# Design review: a minibinder against a sigma-70 family RNA polymerase sigma factor

The starting design is a 70-residue, three-helix minibinder that lays its third helix across a largely helical surface of its target, a sigma-70 family RNA polymerase sigma factor from the Terrabacteria group.

Target sequence: MARPVFGRVSVPGRASSAPAERPARVAHLDRDRPLVEAAQRDPLAFDALYRRYLAQVYSYAFYELGDHHEAEDATERTFVAALTNLGRFQERARPADGDGASTFRVWLFQIARNAVANQRRGRRRHPQVPIEAAALVADPLDLEGGASARDEAAAAWLAIGRLPADRRRALVLRFVEEMSTAEIAGILGRSEGAVRVLIHRALRSVAQDLGHER

Starting design: MSLLEEMEETGLEDFMKILENYFLKKNSHILDNKKSSDKEKKFVYLLARVAAKFMFLVYYIFKFIEKLNQ

Co-folded model of the target and the binder:
């Protein structure tokens, strides 16, 4: 299983929510704990965690950086740092959170956030929204949606890119990476309430940006 | 037809599978090349999933806009 996530997105208003089996304070429901403990004893065992989270870390880095090669670099740096620092990882999931539950994903994404921030600092003199990523994401739509759908997808991508970093990060973690507000709070070092405000403000900002083109 | 209308008519999961498969087909020159490394092929699959998953975010943005206009 390449992406074992508590992966249902619960957004009020349109669809029935995913089942509410997830404990309120558990950051991640995958049973990472045996894998983490094995990797702490033997670095060769880390490969299982790498395979489990590679796609999700890459996805996060890609949406933050908008460039395949930069996302590749940030992803590799993330896993090197995770492996290097795994001995310092302290498990914070409780027995009530489920058998084998772990906060490893939250910890991994804190490292990913730092790796992305480091990559962005290399571009500070001339910060740019990566326009090339819009073409990569919108390009498949030419077959099914025609020019109008492609234009809408590209506009959404650019509007997301114009968000302040905190708002963009929260939006991506919530809706692309399908993380709970509790997980996002742990990754960003904020309260859940602050995360909900960030997401609402991010949605509002994008809506205002796009609404001017209607 | 708007992007939201197309996504709703097709069904979001099916729409994402269509986009993922399109991306994989577009990059078949890498996937089918015997000289391509396993790492290169893996990143093509990762990028296809990234492209498809972006549609969840786009979907929720446009649903949010729809609610604001009610």
């Amino acid at each position: 299983m390449a992406r074992p996530v508590f992966g249902r997105v619960s957004v009020p208003g349109r669809a029935s929510s995913a089942p509410a089996e997830r404990p309120a304070r558990v950051a991640h429901l995958d049973r990472d704990r045996p894998l983490v403990e094995a990797a702490q004893r033997d670095p060769l065992a880390f490969d299982a965690l790498y395979r489990r989270y590679l796609a999700q870390v890459y996805s996060y880095a890609f949406y933050e950086l908008g460039d395949h090669h930069e996302a590749e670099d940030a992803t590799e740096r993330t896993f090197v740092a995770a492996l290097t620092n795994l001995g310092r990882f302290q498990e914070r999931a409780r027995p009530a959170d489920g058998d084998g539950a772990s906060t490893f994903r939250v910890w991994l994404f804190q490292i990913a956030r730092n790796a992305v921030a480091n990559q962005r600092r290399g571009r500070r003199r001339h910060p740019q929204v990566p326009i090339e990523a819009a073409a990569l994401v919108a390009d498949p739509l030419d077959l099914e949606g025609g020019a109008s759908a492609r234009d809408e997808a590209a506009a959404a991508w650019l509007a997301i890119g114009r968000l302040p970093a905190d708002r963009r990060r929260a939006l991506v973690l919530r809706f692309v990476e399908e993380m709970s507000t509790a997980e996002i709070a742990g990754i960003l070092g904020r309260s859940e309430g602050a995360v909900r405000v960030l997401i609402h403000r991010a949605l509002r900002s994008v809506a205002q940006d796009l609404g001017h083109e209607r | 037809m708007s992007l939201l209308e197309e996504m709703e008519e097709t069904g979001l999961e099916d729409f994402m599978k269509i986009l993922e498969n399109y991306f994989l087909k577009k990059n078949s020159h890498i996937l089918d090349n015997k000289k391509s490394s396993d790492k290169e092929k893996k990143f093509v699959y990762l990028l296809a999933r990234v492209a498809a998953k972006f549609m969840f975010l786009v979907y929720y943005i446009f649903k949010f806009i729809e609610k604001l206009n009610q």

Along binder helix 3, Phe43, Leu46, Leu47 and Val50 gather around the target's Tyr58. Further on, the binder's Phe54, Leu57 and Ile61 meet a hydrophobic patch around target Ile160. Helix 2 covers the target's Asp139 to Glu144, and helix 1 sits against target Glu152.

All structures and outcomes here are computed, with nothing measured in a lab. Each candidate carries one binder mutation and is compared with the current lead, the best design up to that point.

## Candidate 1: arginine in place of Tyr22

With arginine in place of Tyr22, the candidate scores level with the starting design, which remains the current lead. This helix 2 tyrosine rests on target Pro140, whereas arginine lies against target Leu143. The exchange of one nonpolar neighbour for another appears to be an even trade.

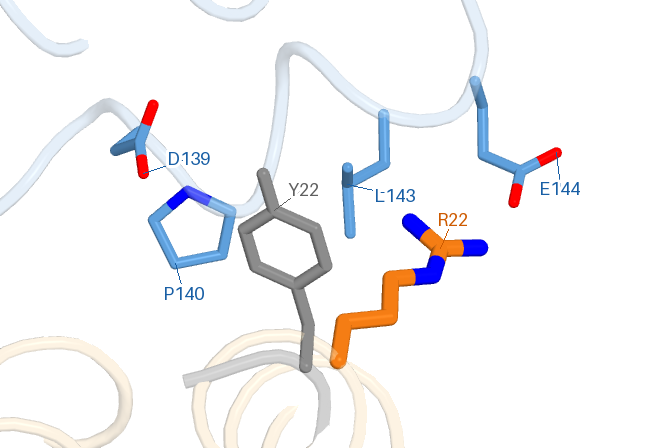
Arginine (orange) in place of Tyr22 (gray), with target residues including Pro140 and Leu143 in blue. Throughout, dashed lines are the polar contacts of just the one model drawn; only those that persist from model to model count as bonds in the text.

## Candidate 2: isoleucine in place of Leu24

Isoleucine in place of Leu24 leaves predicted binding about the same and is not kept. Neither side chain keeps a steady hold on the target from this spot in helix 2, so the difference in branching probably has little to act on.

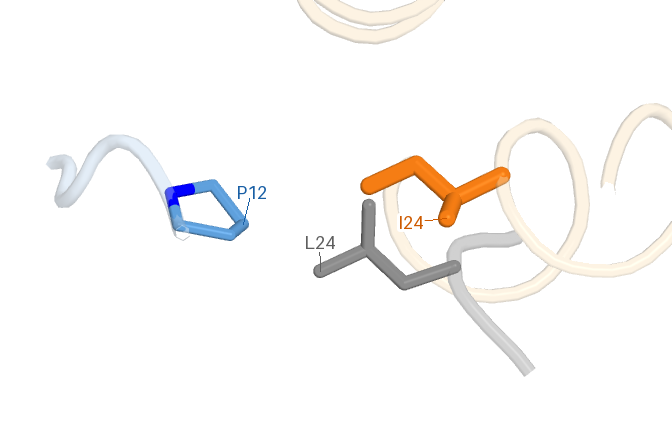
Isoleucine in place of Leu24, shown with target Pro12.

## Candidate 3: isoleucine in place of Leu19

Isoleucine in place of Leu19 is predicted to boost binding, and this candidate becomes the current lead. From helix 2, leucine meets only target Pro140, while isoleucine also reaches target Leu141. Branching closer to the backbone may fit this nonpolar stretch more snugly. The binder's Phe54 also gains contact with target Ala156, so some of the benefit could be indirect.

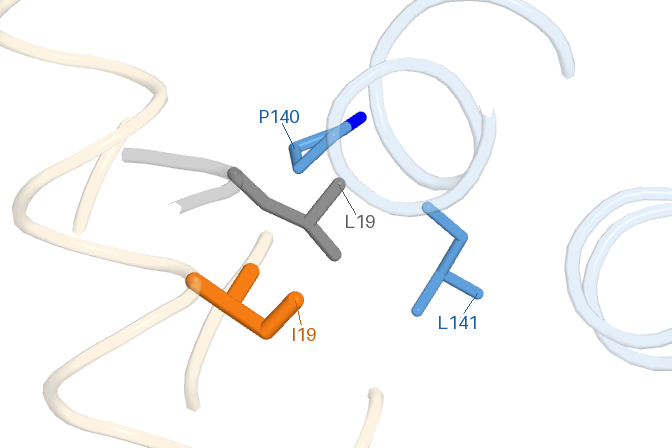
Isoleucine in place of Leu19, with target Pro140 and Leu141.

## Candidate 4: alanine in place of Tyr22

Alanine in place of Tyr22 performs on a par with the current lead in silico, so tyrosine stays. The ring now touches target Pro140 and Leu143, and alanine retains only the proline. Taken with the arginine result, this suggests that the ring contributes little.

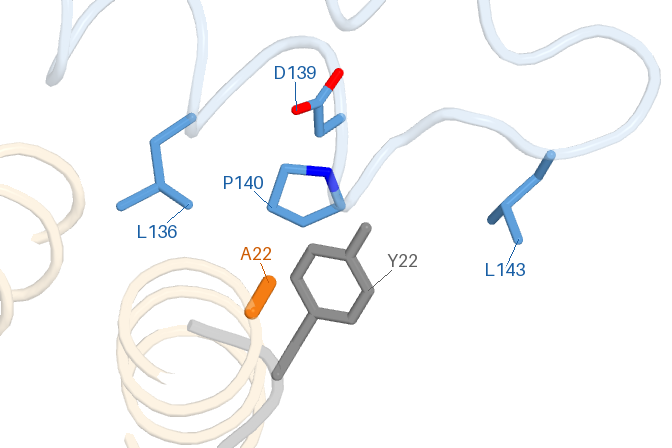
Alanine in place of Tyr22, with target Asp139, Pro140 and Leu143.

## Candidate 5: glutamine in place of Lys42

Glutamine in place of Lys42 scores about even with the current lead and is set aside. Early in helix 3, either residue leans on target Leu54, presumably through its methylene groups, which would not require a charge. The binder's Lys39 and Phe43 lose contact with target Glu72 at no evident cost.

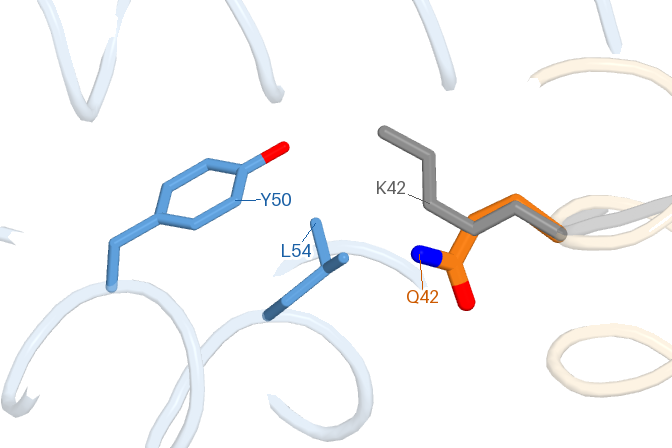
Glutamine in place of Lys42, with target Tyr50 and Leu54.

## Candidate 6: valine in place of Arg49

Predicted binding holds steady with valine in place of Arg49, and the current lead stands. Midway along helix 3, arginine only grazes target Ala55, while valine meets target Phe6 in a shifted pose. The binder's Tyr22 and Met55 pick up target Asp139 and Val137, respectively, but contacts with target Tyr58, Glu72 and Glu76 drop away. The gains and losses may cancel.

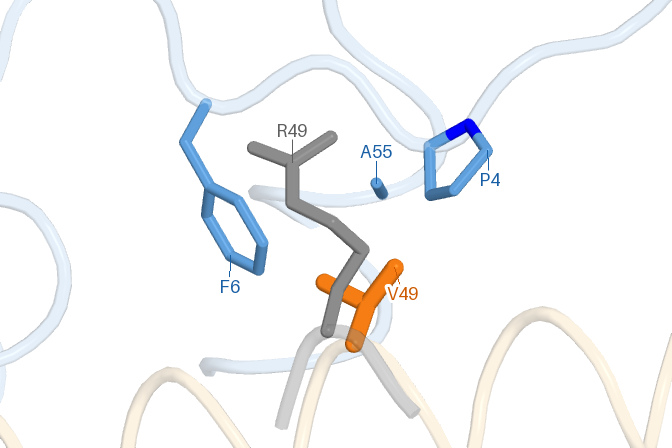
Valine in place of Arg49, with target Pro4, Phe6 and Ala55.

## Candidate 7: phenylalanine in place of Leu57

Phenylalanine in place of Leu57 is predicted to diminish binding, so leucine stays. This helix 3 leucine nestles among the target's Ile160, Leu171, Phe175 and Val176. Phenylalanine keeps those neighbours and adds target Tyr63 and Val172, but the binder's adjacent Phe56 loses target Phe175. The larger, rigid ring may crowd the pocket: touching more residues need not mean fitting better.

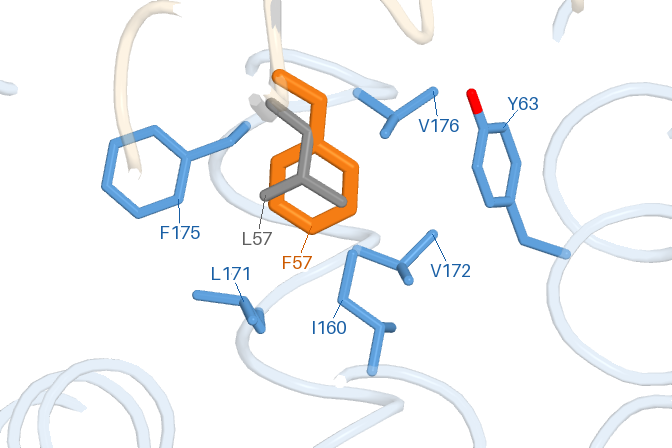
Phenylalanine in place of Leu57, with target Tyr63, Ile160, Leu171, Val172, Phe175 and Val176.

## Candidate 8: tyrosine in place of Phe23

Tyrosine in place of Phe23 matches the current lead in silico and is not adopted. On helix 2, phenylalanine merely brushes target Leu136, and tyrosine settles against it more fully. Meanwhile the binder's Leu47 trades target Tyr58 for Leu136, so the packing seems rearranged more than improved.

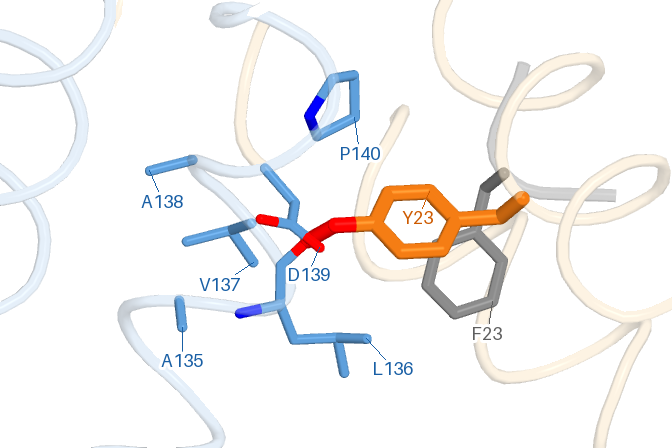
Tyrosine in place of Phe23, with the target stretch from Ala135 to Pro140.

## Candidate 9: leucine in place of Lys53

With leucine in place of Lys53, the candidate scores below the current lead and is dropped. This helix 3 lysine lies against target Val176 and donates a hydrogen bond to its backbone. Leucine preserves the nonpolar contact but has no side-chain donor. The likely cost is a target carbonyl left without its partner.

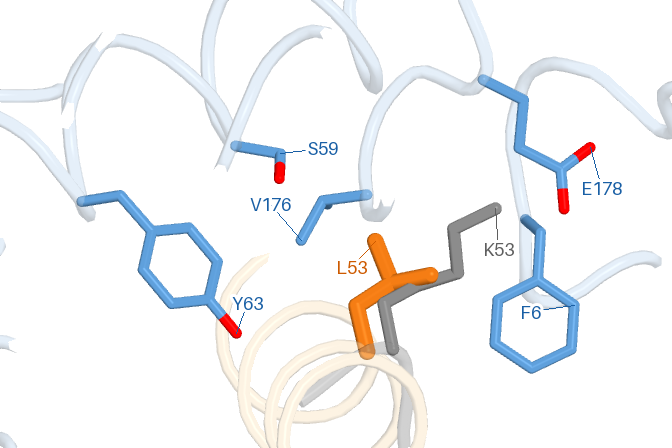
Leucine in place of Lys53, with target Tyr63, Val176 and Glu178.

## Candidate 10: tyrosine in place of Ile65

Tyrosine in place of Ile65 makes no clear difference to predicted binding, and isoleucine is retained. Near the end of helix 3, both touch target Ala207, with tyrosine swapping target His212 for Gly211. Elsewhere, the binder's Tyr22 gains a hydrogen bond to target Asp139 while its Lys39 loses a salt bridge to target Glu72. This edge of the site appears to accept extra bulk without rewarding it.

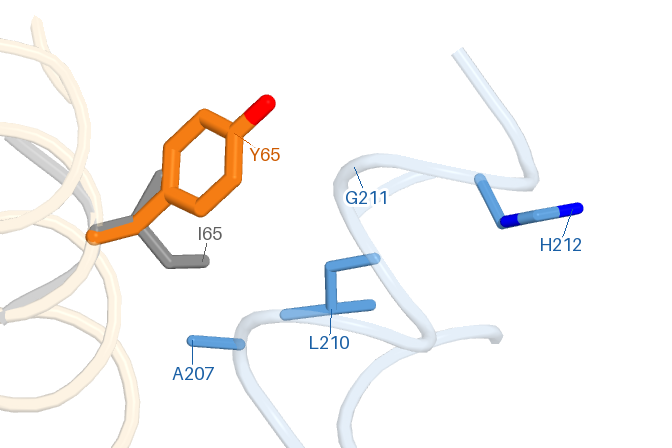
Tyrosine in place of Ile65, with target Ala207, Gly211 and His212.

## Candidate 11: lysine in place of Tyr60

Lysine in place of Tyr60 scores much like the current lead and is not carried forward. Both side chains extend from helix 3 to rest against target Phe175. Lysine's long hydrocarbon stem can probably stand in for the ring.

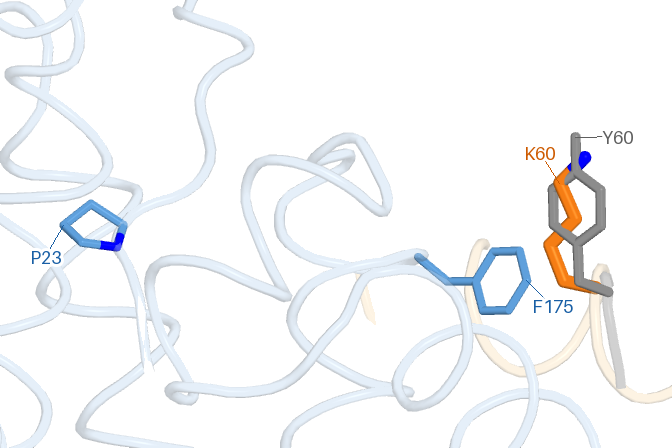
Lysine in place of Tyr60, with target Pro23 and Phe175.

## Candidate 12: glutamine in place of Phe56

The candidate with glutamine in place of Phe56 outperforms the current lead in silico and replaces it. Phenylalanine, on helix 3, touches target Phe175 and Glu178 but offers their polar groups no partner. Glutamine stays against Glu178 and forms hydrogen bonds with it and with the backbone of Phe175. An amide plausibly suits this polar rim better, enough to outweigh the loss of a salt bridge between binder Lys39 and target Glu76.

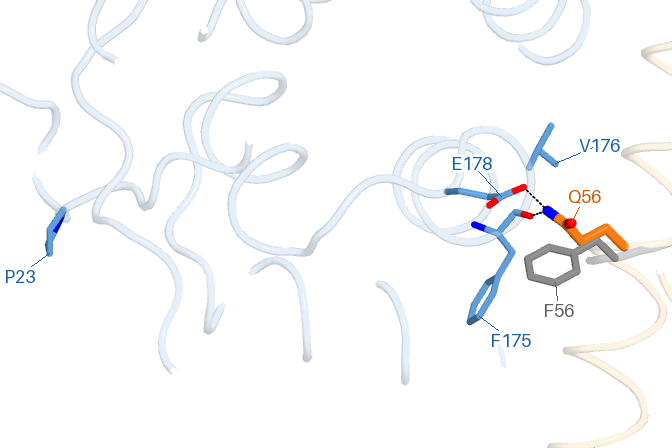
Glutamine in place of Phe56, with target Phe175, Val176 and Glu178.

## Candidate 13: tyrosine in place of Arg49

Tyrosine in place of Arg49 scores above the current lead and is carried forward with Ile19 and Gln56. Where arginine hardly reaches target Ala55, tyrosine lies across the target's Ala55, Gln56 and Ser59. Valine also removes the charge here without helping, so the gain probably comes from a broad ring covering this helical surface.

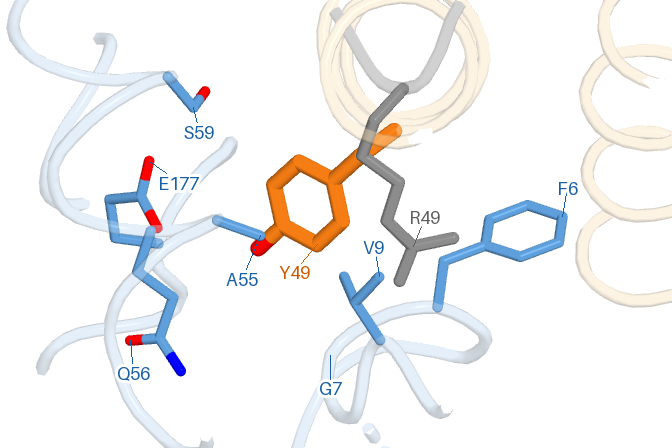
Tyrosine in place of Arg49, with target Ala55, Gln56 and Ser59.

## Candidate 14: glutamine in place of Lys42

On the updated current lead, glutamine in place of Lys42 is again neutral in silico, and lysine stays. Both residues touch target Leu54, as before. The same result in a second background strengthens the inference that this charge is dispensable.

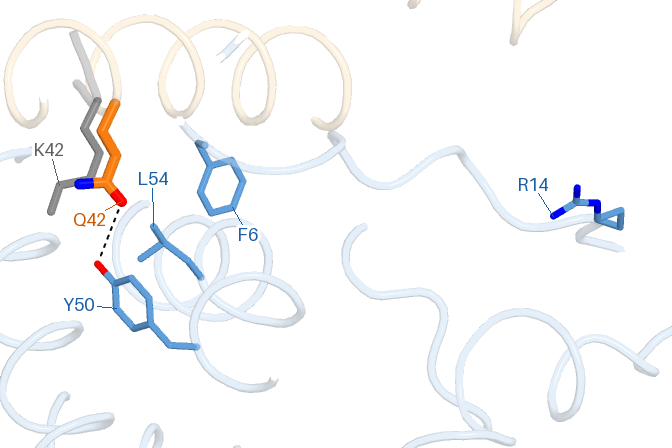
Glutamine in place of Lys42, with target Phe6, Arg14, Tyr50 and Leu54.

## Candidate 15: lysine in place of Met16

Lysine in place of Met16 scores level with the current lead and is left out. Neither residue makes lasting contact with the target from this helix 2 position, which may be why an added charge is tolerated.

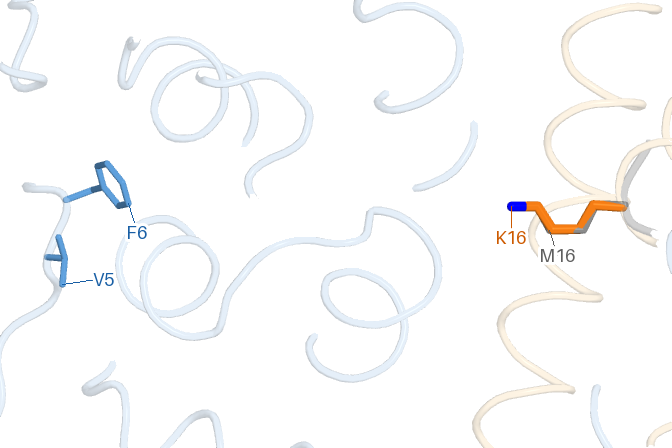
Lysine in place of Met16, with target Val5 and Phe6.

## Candidate 16: asparagine in place of Ala52

Asparagine in place of Ala52 leaves predicted binding essentially unchanged, so alanine remains. The helix 3 alanine has no steady partner, whereas asparagine forms a hydrogen bond with target Arg25, which also gains a salt bridge to binder Glu20. However, the binder's Lys53 loses its hydrogen bond to the backbone of target Val176, possibly offsetting the new contacts.

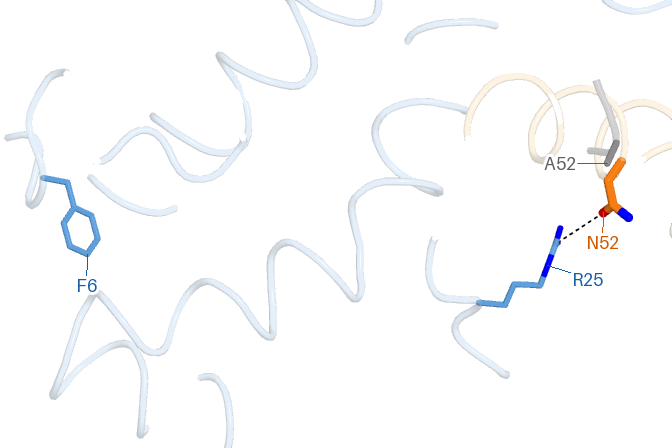
Asparagine in place of Ala52, with target Phe6 and Arg25.

## Isoleucine in place of Leu19, tyrosine in place of Arg49 and glutamine in place of Phe56

The best design overall is candidate 13, which combines these three mutations. It scores far above the starting design, and its interface is predicted with confidence.

Final design: MSLLEEMEETGLEDFMKIIENYFLKKNSHILDNKKSSDKEKKFVYLLAYVAAKFMQLVYYIFKFIEKLNQ

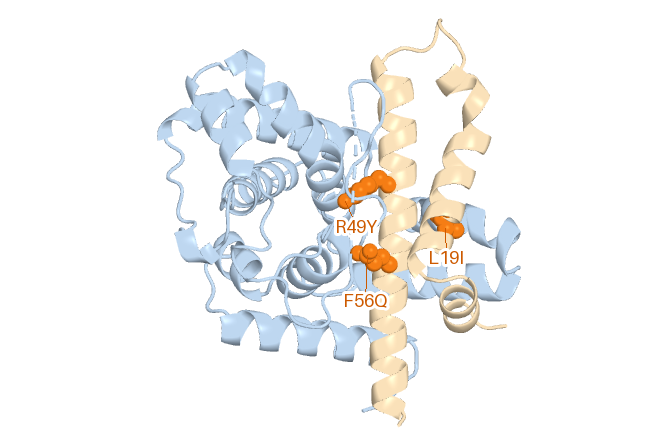
The whole final complex, with the target in pale blue, the binder in pale orange, and binder Ile19, Tyr49 and Gln56 as orange spheres.

## What this target wants from a binder

The predictions favor a hydrophobic face on helix 3. Binder Leu46 and Val50 cover the region around target Tyr58, while binder Phe54, Leu57 and Ile61 surround target Ile160. Of these, only position 57 is varied here, and leucine is preferred to phenylalanine.

Beside that face, the predictions favor hydrogen-bond donors, lysine at 53 and glutamine at 56, for the target backbone at Val176 and Phe175 and the nearby Glu178. They also favor tyrosine at 49 over target Ala55, Gln56 and Ser59, and isoleucine at 19 against target Pro140. Binder positions 16, 22, 23, 24, 42, 52, 60 and 65 tolerate the substitutions tried without benefiting from them.

The choices to avoid, on this computed evidence, are aromatic bulk at 57 and purely hydrophobic side chains at 53 or 56, where the target offers polar partners.